# Nanobody variants against the sulfur reduction protein DsrE

Target, DsrE from Micrococcaceae: MNGPAERHVLLHATQGPEDIARAVAALATLGESLPDARISVIVNGKALAGVRKDAEPIDPASRTQVFACELGMSRNGITADDLQEGLGTVPSAVVALAAGQLDGAAYIRI

Starting nanobody (VHH), numbered sequentially: EVQLVESGGGLVQPGGSLTLSCAASGFTFSRATMAWYRQAPGKKRELVAGVNQFGLIRYMDSVKGRFTISRDNAKNSVYLQMNSLRAEDTAVYYCAAGLNTSDFEDLDYWGQGTLVTVSS

All structures and outcomes described here were computed, and none was measured in an experiment.

## F54Y/G55E/I57K

F54Y/G55E/I57K outperformed the starting design in silico and became the template, the design on which further mutations were made. In CDR2, Y54 kept the phenylalanine's contacts with target H8, G100 and D103, and added packing on A99 and a hydrogen bond to target D103. E55 rested against target P91, which glycine had only grazed. K57 kept the backbone hydrogen bond to target T89 and the contact with P91. The added contacts may have helped, but no single mutation could be credited.

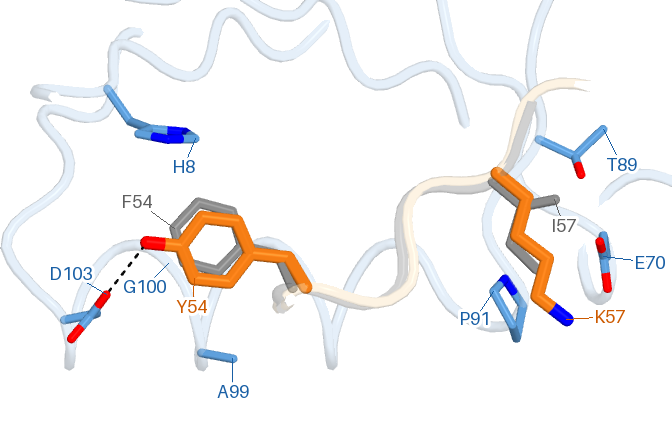
F54Y and I57K near target H8, T89, P91 and D103, with old side chains in gray, new ones in orange and target residues in blue. Each close-up shows one of several predicted models, with close polar atoms joined by dashes; only those that persist from model to model count as bonds in the text.

## R31L/R58Y/T101S

R31L/R58Y/T101S was predicted to weaken binding greatly and was dropped. In the template, R31 of CDR1 formed a salt bridge with target D103, R58 of CDR2 lay against target T64, and T101 of CDR3 brushed target E6. The variant could not be placed reliably on DsrE, so the lost charges and the bulky ring at 58 remained only possible causes.

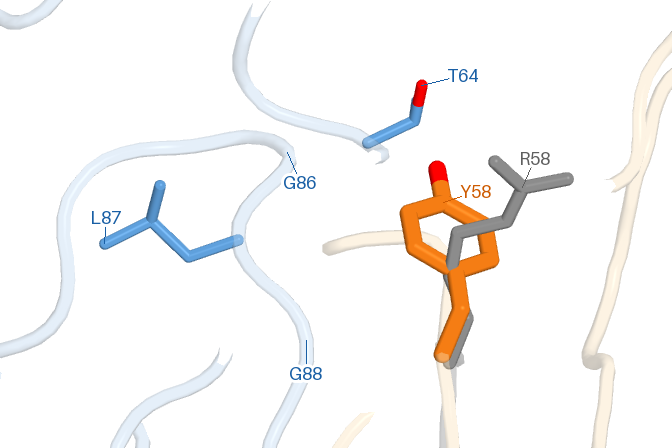
R58Y beside target T64, G86, L87 and G88.

## T101Y/L107V

T101Y/L107V was computed to be favorable and became the template. Where threonine had hardly reached target E6, the larger Y101 packed against target P4, a pairing that suits the flat face of an aromatic ring. Position 107, also in CDR3, made no lasting target contact as either residue. Nearby, binder D106 gained a salt bridge with target R38.

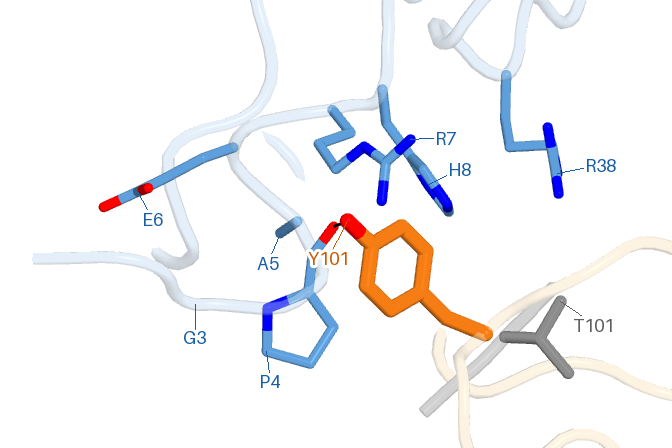
T101Y beside target G3 through H8 and R38.

## R31Q/K57L

R31Q/K57L underperformed the template in silico by a wide margin. Binder R31, which now lay against target P4, gave way to a glutamine with no stable contact. L57 kept the backbone bond to target T89 and packed on T89 and P91, but binder E55 lost its contact with P91. Both mutations removed a positive charge, which may have been costly against this acidic target.

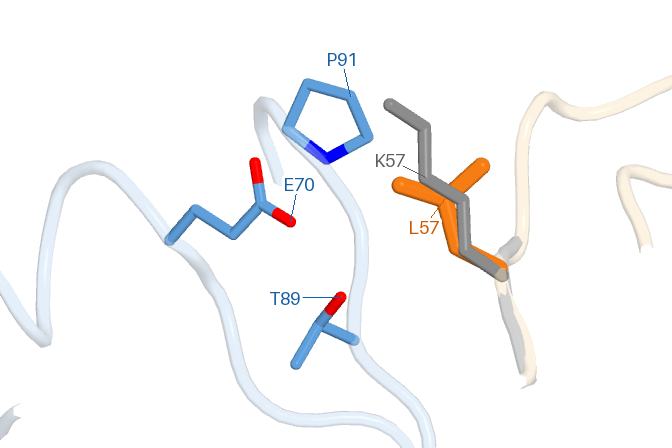
K57L with target E70, T89 and P91.

## R58Q

R58Q was predicted to weaken binding and was not kept. Glutamine traded the arginine's packing on target T64 for a hydrogen bond to the T64 backbone and a contact with F67. The salt bridge from binder D106 to target R38 also disappeared. The new contacts apparently did not make up for the length or charge of arginine.

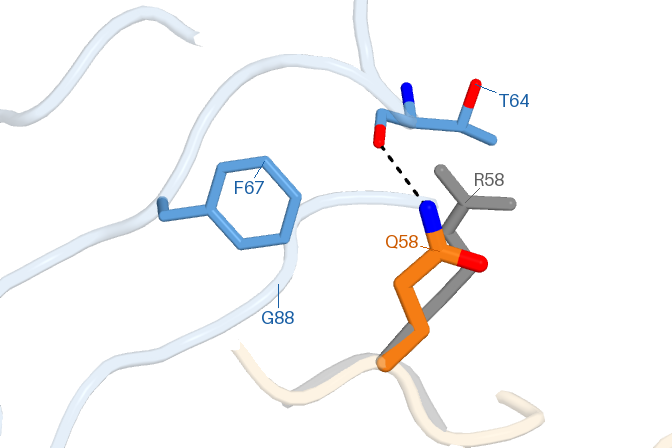
R58Q with target T64, F67 and G88.

## Y101S/S102E/D106S

This CDR3 variant, Y101S/S102E/D106S, was computed to be unfavorable. S101 gave up the packing on target P4, and S106 the salt bridge with target R38. Unlike S102, which only skimmed R38, E102 packed on and hydrogen-bonded to target H8, but it brought a negative charge close to target E6. The losses and the repulsion probably outweighed the gains, which included a restored salt bridge from binder R31 to target D103.

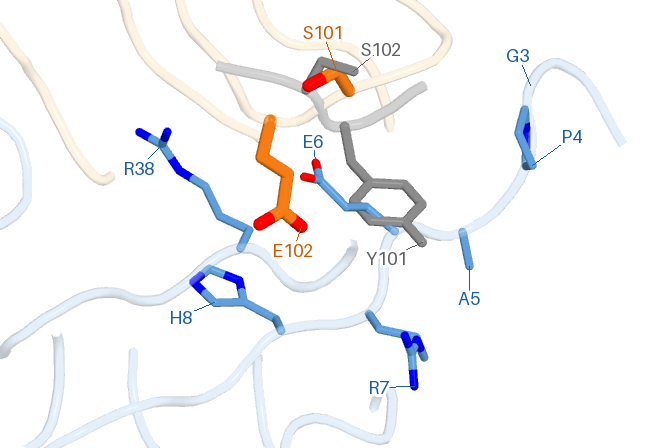
Y101S and S102E near target P4, E6, H8 and R38.

## E105R

E105R underperformed in silico, and the template stood. Neither side chain at this CDR3 position held a contact with DsrE, although the bridge between binder D106 and target R38 was lost. The charge reversal may have altered the loop, but direct contacts did not explain the result.

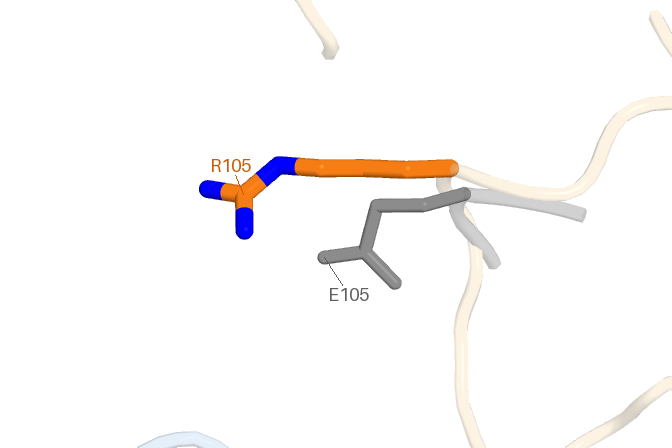
E105R, with no target residue close enough to be drawn.

## K57F/R58L/S102W

K57F/R58L/S102W was computed to be strongly unfavorable. Hydrophobic side chains replaced K57, which had paired with target T89 and touched P91, R58, which had rested on target T64, and the small S102 near target R38. No trustworthy complex emerged, so the damage could not be traced to any one contact.

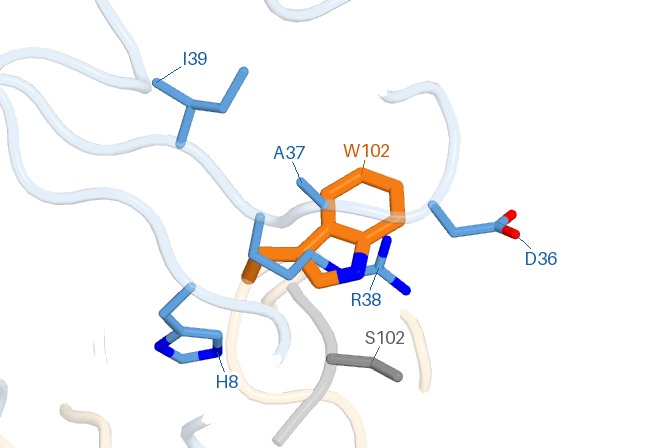
S102W, laid onto the earlier design's pose, with target H8 and D36 through I39.

## Y101T

The reversion Y101T was predicted to weaken binding, so tyrosine stayed. Threonine lost the packing on target P4 and only grazed E6, and the hydrogen bonds that binder S102 regained with target E6 did not compensate. Because V107 was retained, this variant isolated a benefit of Y101, plausibly from its reach toward the target's N-terminal segment.

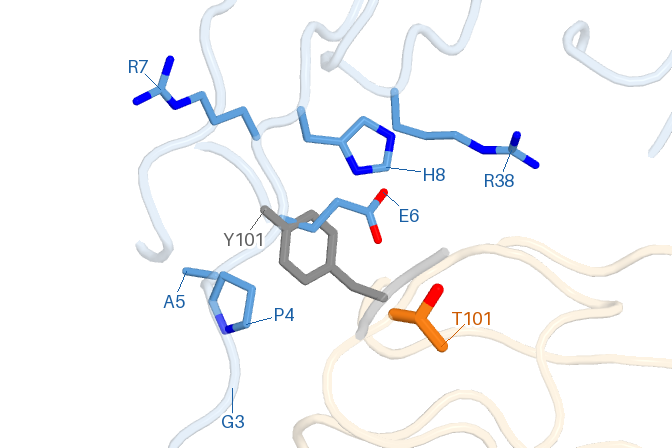
Y101T beside target G3 through H8 and R38.

## L56M

L56M, though chemically conservative, badly underperformed the template in silico. Leucine at this CDR2 position sat against I42, F67 and V90, a hydrophobic patch on the target's strands. Methionine kept F67 and V90 but lost I42, suggesting that a flexible, unbranched chain fitted the patch less well.

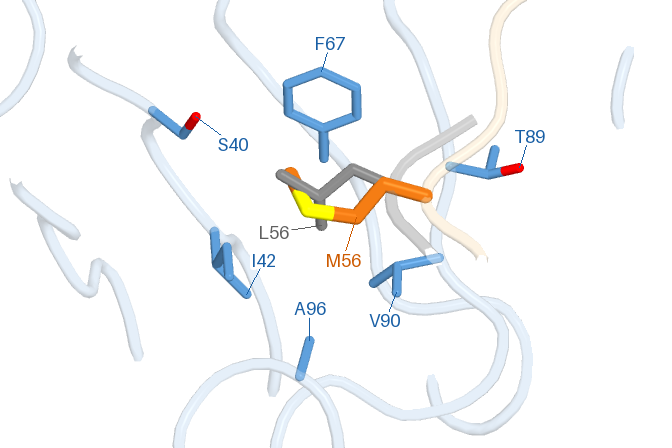
L56M among target S40, I42, F67 and V90.

## R58T/Y101S

R58T/Y101S was computed to be unfavorable and was set aside. T58 lost target T64 and scarcely reached G88, while S101 lost target P4. Binder R31 regained its salt bridge with target D103 and binder S102 its hydrogen bonds to target E6, but binder D106 parted from target R38. The result agreed with the single mutations at 58 and 101, where smaller side chains had also fared worse.

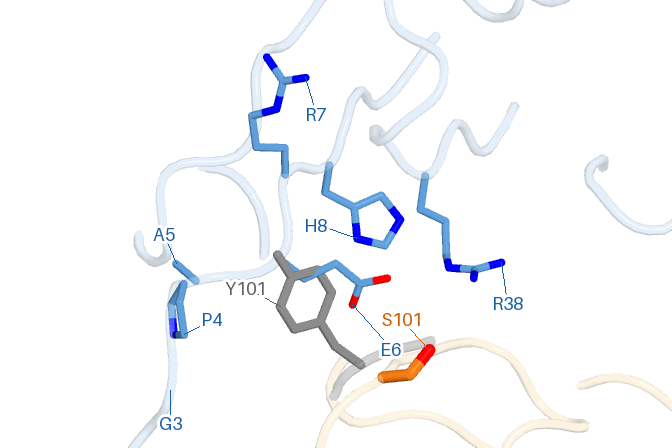
Y101S near target P4, E6 and R38.

## L56F/K57I

A large loss of binding was predicted for L56F/K57I. F56 kept the leucine's three partners and also reached target L10, S40 and A96. I57 preserved the contacts with target T89 and P91, while binder D106 lost its bridge to target R38. Touching more residues was therefore not enough. The ring may have been too bulky for the patch, or the charge of K57 may have been missed.

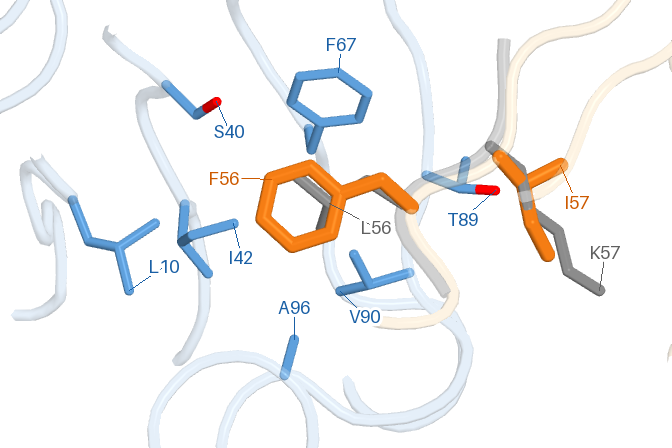
L56F and K57I with target L10, I42, F67, T89 and V90.

## Y54I

Y54I was predicted to strengthen binding and became the template. Tyrosine had lain across target H8, A99, G100 and D103, whereas isoleucine settled on A96, A99 and G100 of the target helix. Alanine and glycine leave a shallow nonpolar surface, which probably suited a compact aliphatic side chain. The salt bridge from binder D106 to target R38 was lost here too, so its loss alone was a poor explanation for the earlier setbacks.

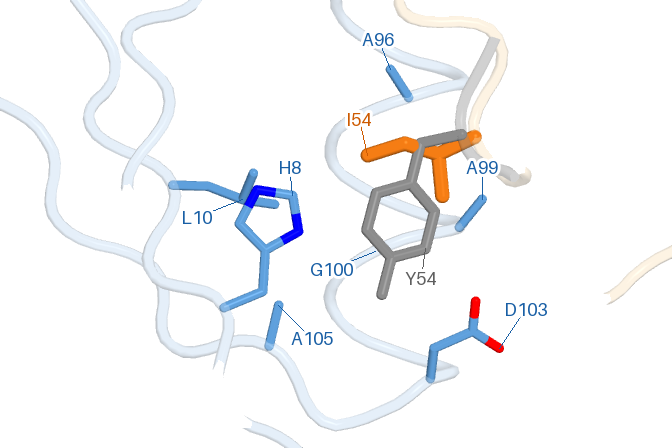
Y54I with target H8, A96, A99, G100 and D103.

## I54H/E55R

I54H/E55R greatly underperformed the new template in silico. H54 touched target G100 and D103 but gave up A96 and A99, and R55 only brushed target P91, where glutamate had packed. Binder K57 gained a salt bridge with target E70, which seemingly could not offset the poorer packing at both mutated positions.

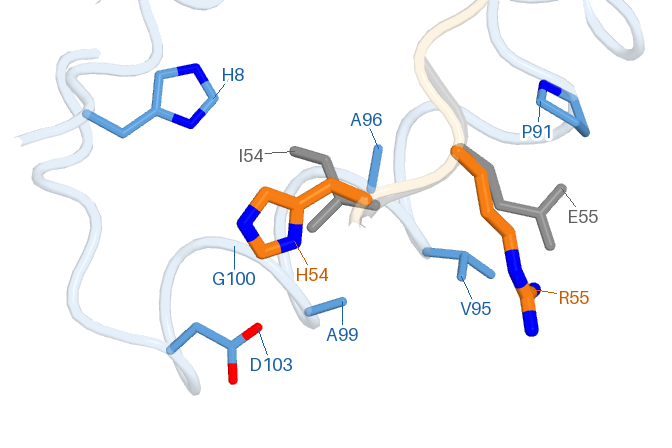
I54H and E55R near target P91, A96, A99, G100 and D103.

## I54F/L56M/K57I

I54F/L56M/K57I was computed to be highly unfavorable. F54 exchanged target A96 for H8 and D103, M56 covered the leucine's patch plus target S40, and I57 kept the lysine's contacts. Binder R58 lost a hydrogen bond to the target T64 backbone, while binder Y101 and S102 gained contacts with target E6 and R38, respectively. Methionine did reach I42 this time, so any penalty it carried was more likely a matter of shape or flexibility than of that one contact.

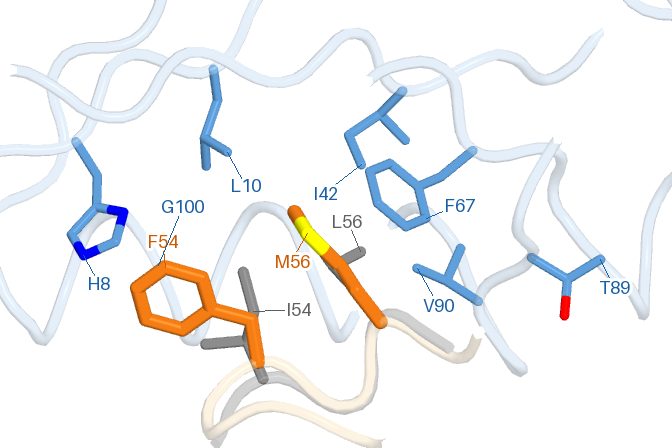
L56M and I54F with target H8, I42, F67, V90 and G100.

## Y59E/N100D/D103Y

Weaker binding was predicted for Y59E/N100D/D103Y. Binder Y59 in CDR2 and N100 in CDR3 had made glancing contacts with target T89 and N2, and their acidic replacements held none. Binder Y103 packed on target R38 as the aspartate had, but without a complementary charge. Elsewhere, binder R31 and K57 gained salt bridges with target D103 and E70, I54 reached target L10, and K57 left target P91. These mixed changes pointed to no clear cause.

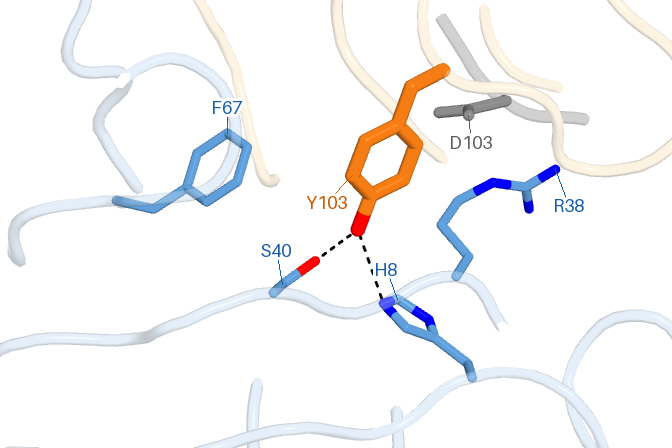
Binder D103Y with target H8, R38, S40 and F67.

## I54Q/D103K

I54Q/D103K fell far short of the template in silico. Its placement on the target was too uncertain for new contacts to be read. Chemistry suggested two liabilities: a polar amide where I54 had covered target A96, A99 and G100, and a positive charge where binder D103 had lain against target R38.

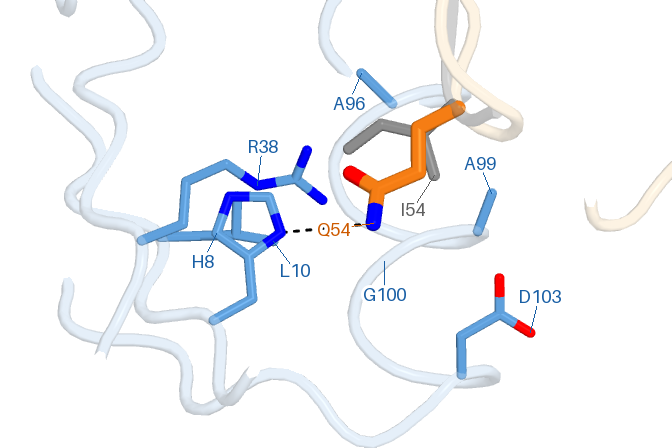
I54Q near target H8, L10, A96, A99 and G100.

## L56I

L56I was predicted to weaken binding sharply and was discarded. Leucine had packed on target I42, F67 and V90, but its isomer yielded no dependable binding geometry. Isoleucine is about as hydrophobic and branches closer to the backbone, so the position appeared to depend on side-chain shape.

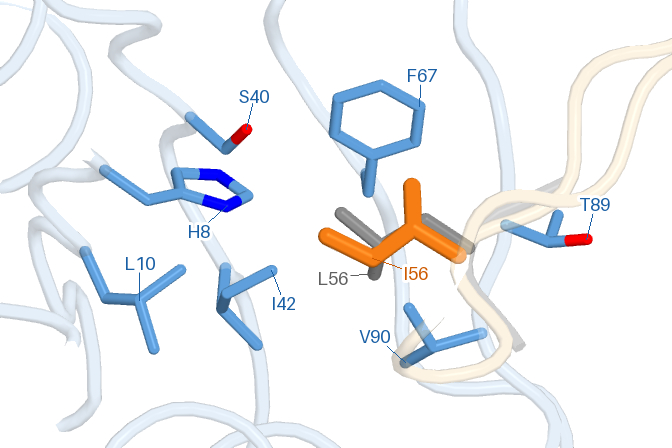
L56I near target L10, I42, F67 and V90.

## Final design: F54I/G55E/I57K/T101Y/L107V

The best design was the template produced by Y54I. It far outperformed the starting nanobody in silico, and its interface was predicted with confidence.

Final sequence: EVQLVESGGGLVQPGGSLTLSCAASGFTFSRATMAWYRQAPGKKRELVAGVNQIELKRYMDSVKGRFTISRDNAKNSVYLQMNSLRAEDTAVYYCAAGLNYSDFEDVDYWGQGTLVTVSS

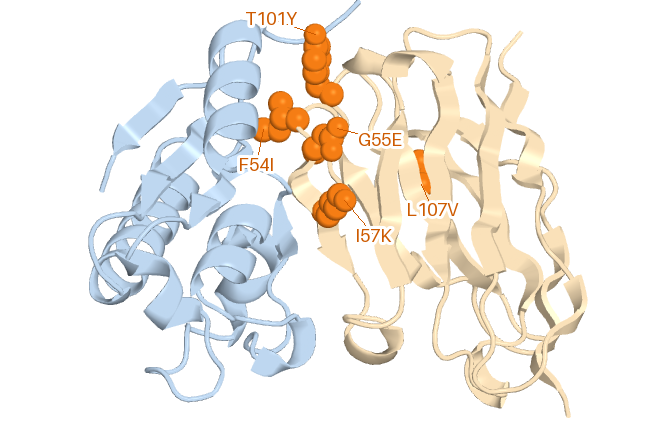
The final complex, with the target in pale blue, the binder in pale orange and side chains that differ from the start as orange spheres.

## What DsrE wanted from a binder

The predictions favored an interface centered on CDR2. Binder position 56 did best as leucine on target I42, F67 and V90, and position 54 as isoleucine on target A96, A99 and G100. Position 57 paired with target T89 through its backbone, and both it and E55 rested on target P91. Every variant that removed K57 did much worse, though each carried other mutations. Position 58 favored a long arginine against target T64.

In CDR3, the predictions preferred tyrosine at 101, although its modelled contact shifted from packing on target P4 to a backbone hydrogen bond with target R38 in the final complex. Binder D103 lay against target R38, and both multiple-mutation variants that replaced it lost ground. Binder F104 on target F67, and framework D61 and K64 on the backbone of target G86 and L87, completed the interface but were never varied.

The predictions argued against replacing L56, even with a close relative, shortening R58 or Y101, or reversing the charge of E105. Less directly, they also disfavored polar residues in place of I54. Extra salt bridges and hydrogen bonds often appeared in poorer variants, so well-fitted nonpolar packing seemed the better guide.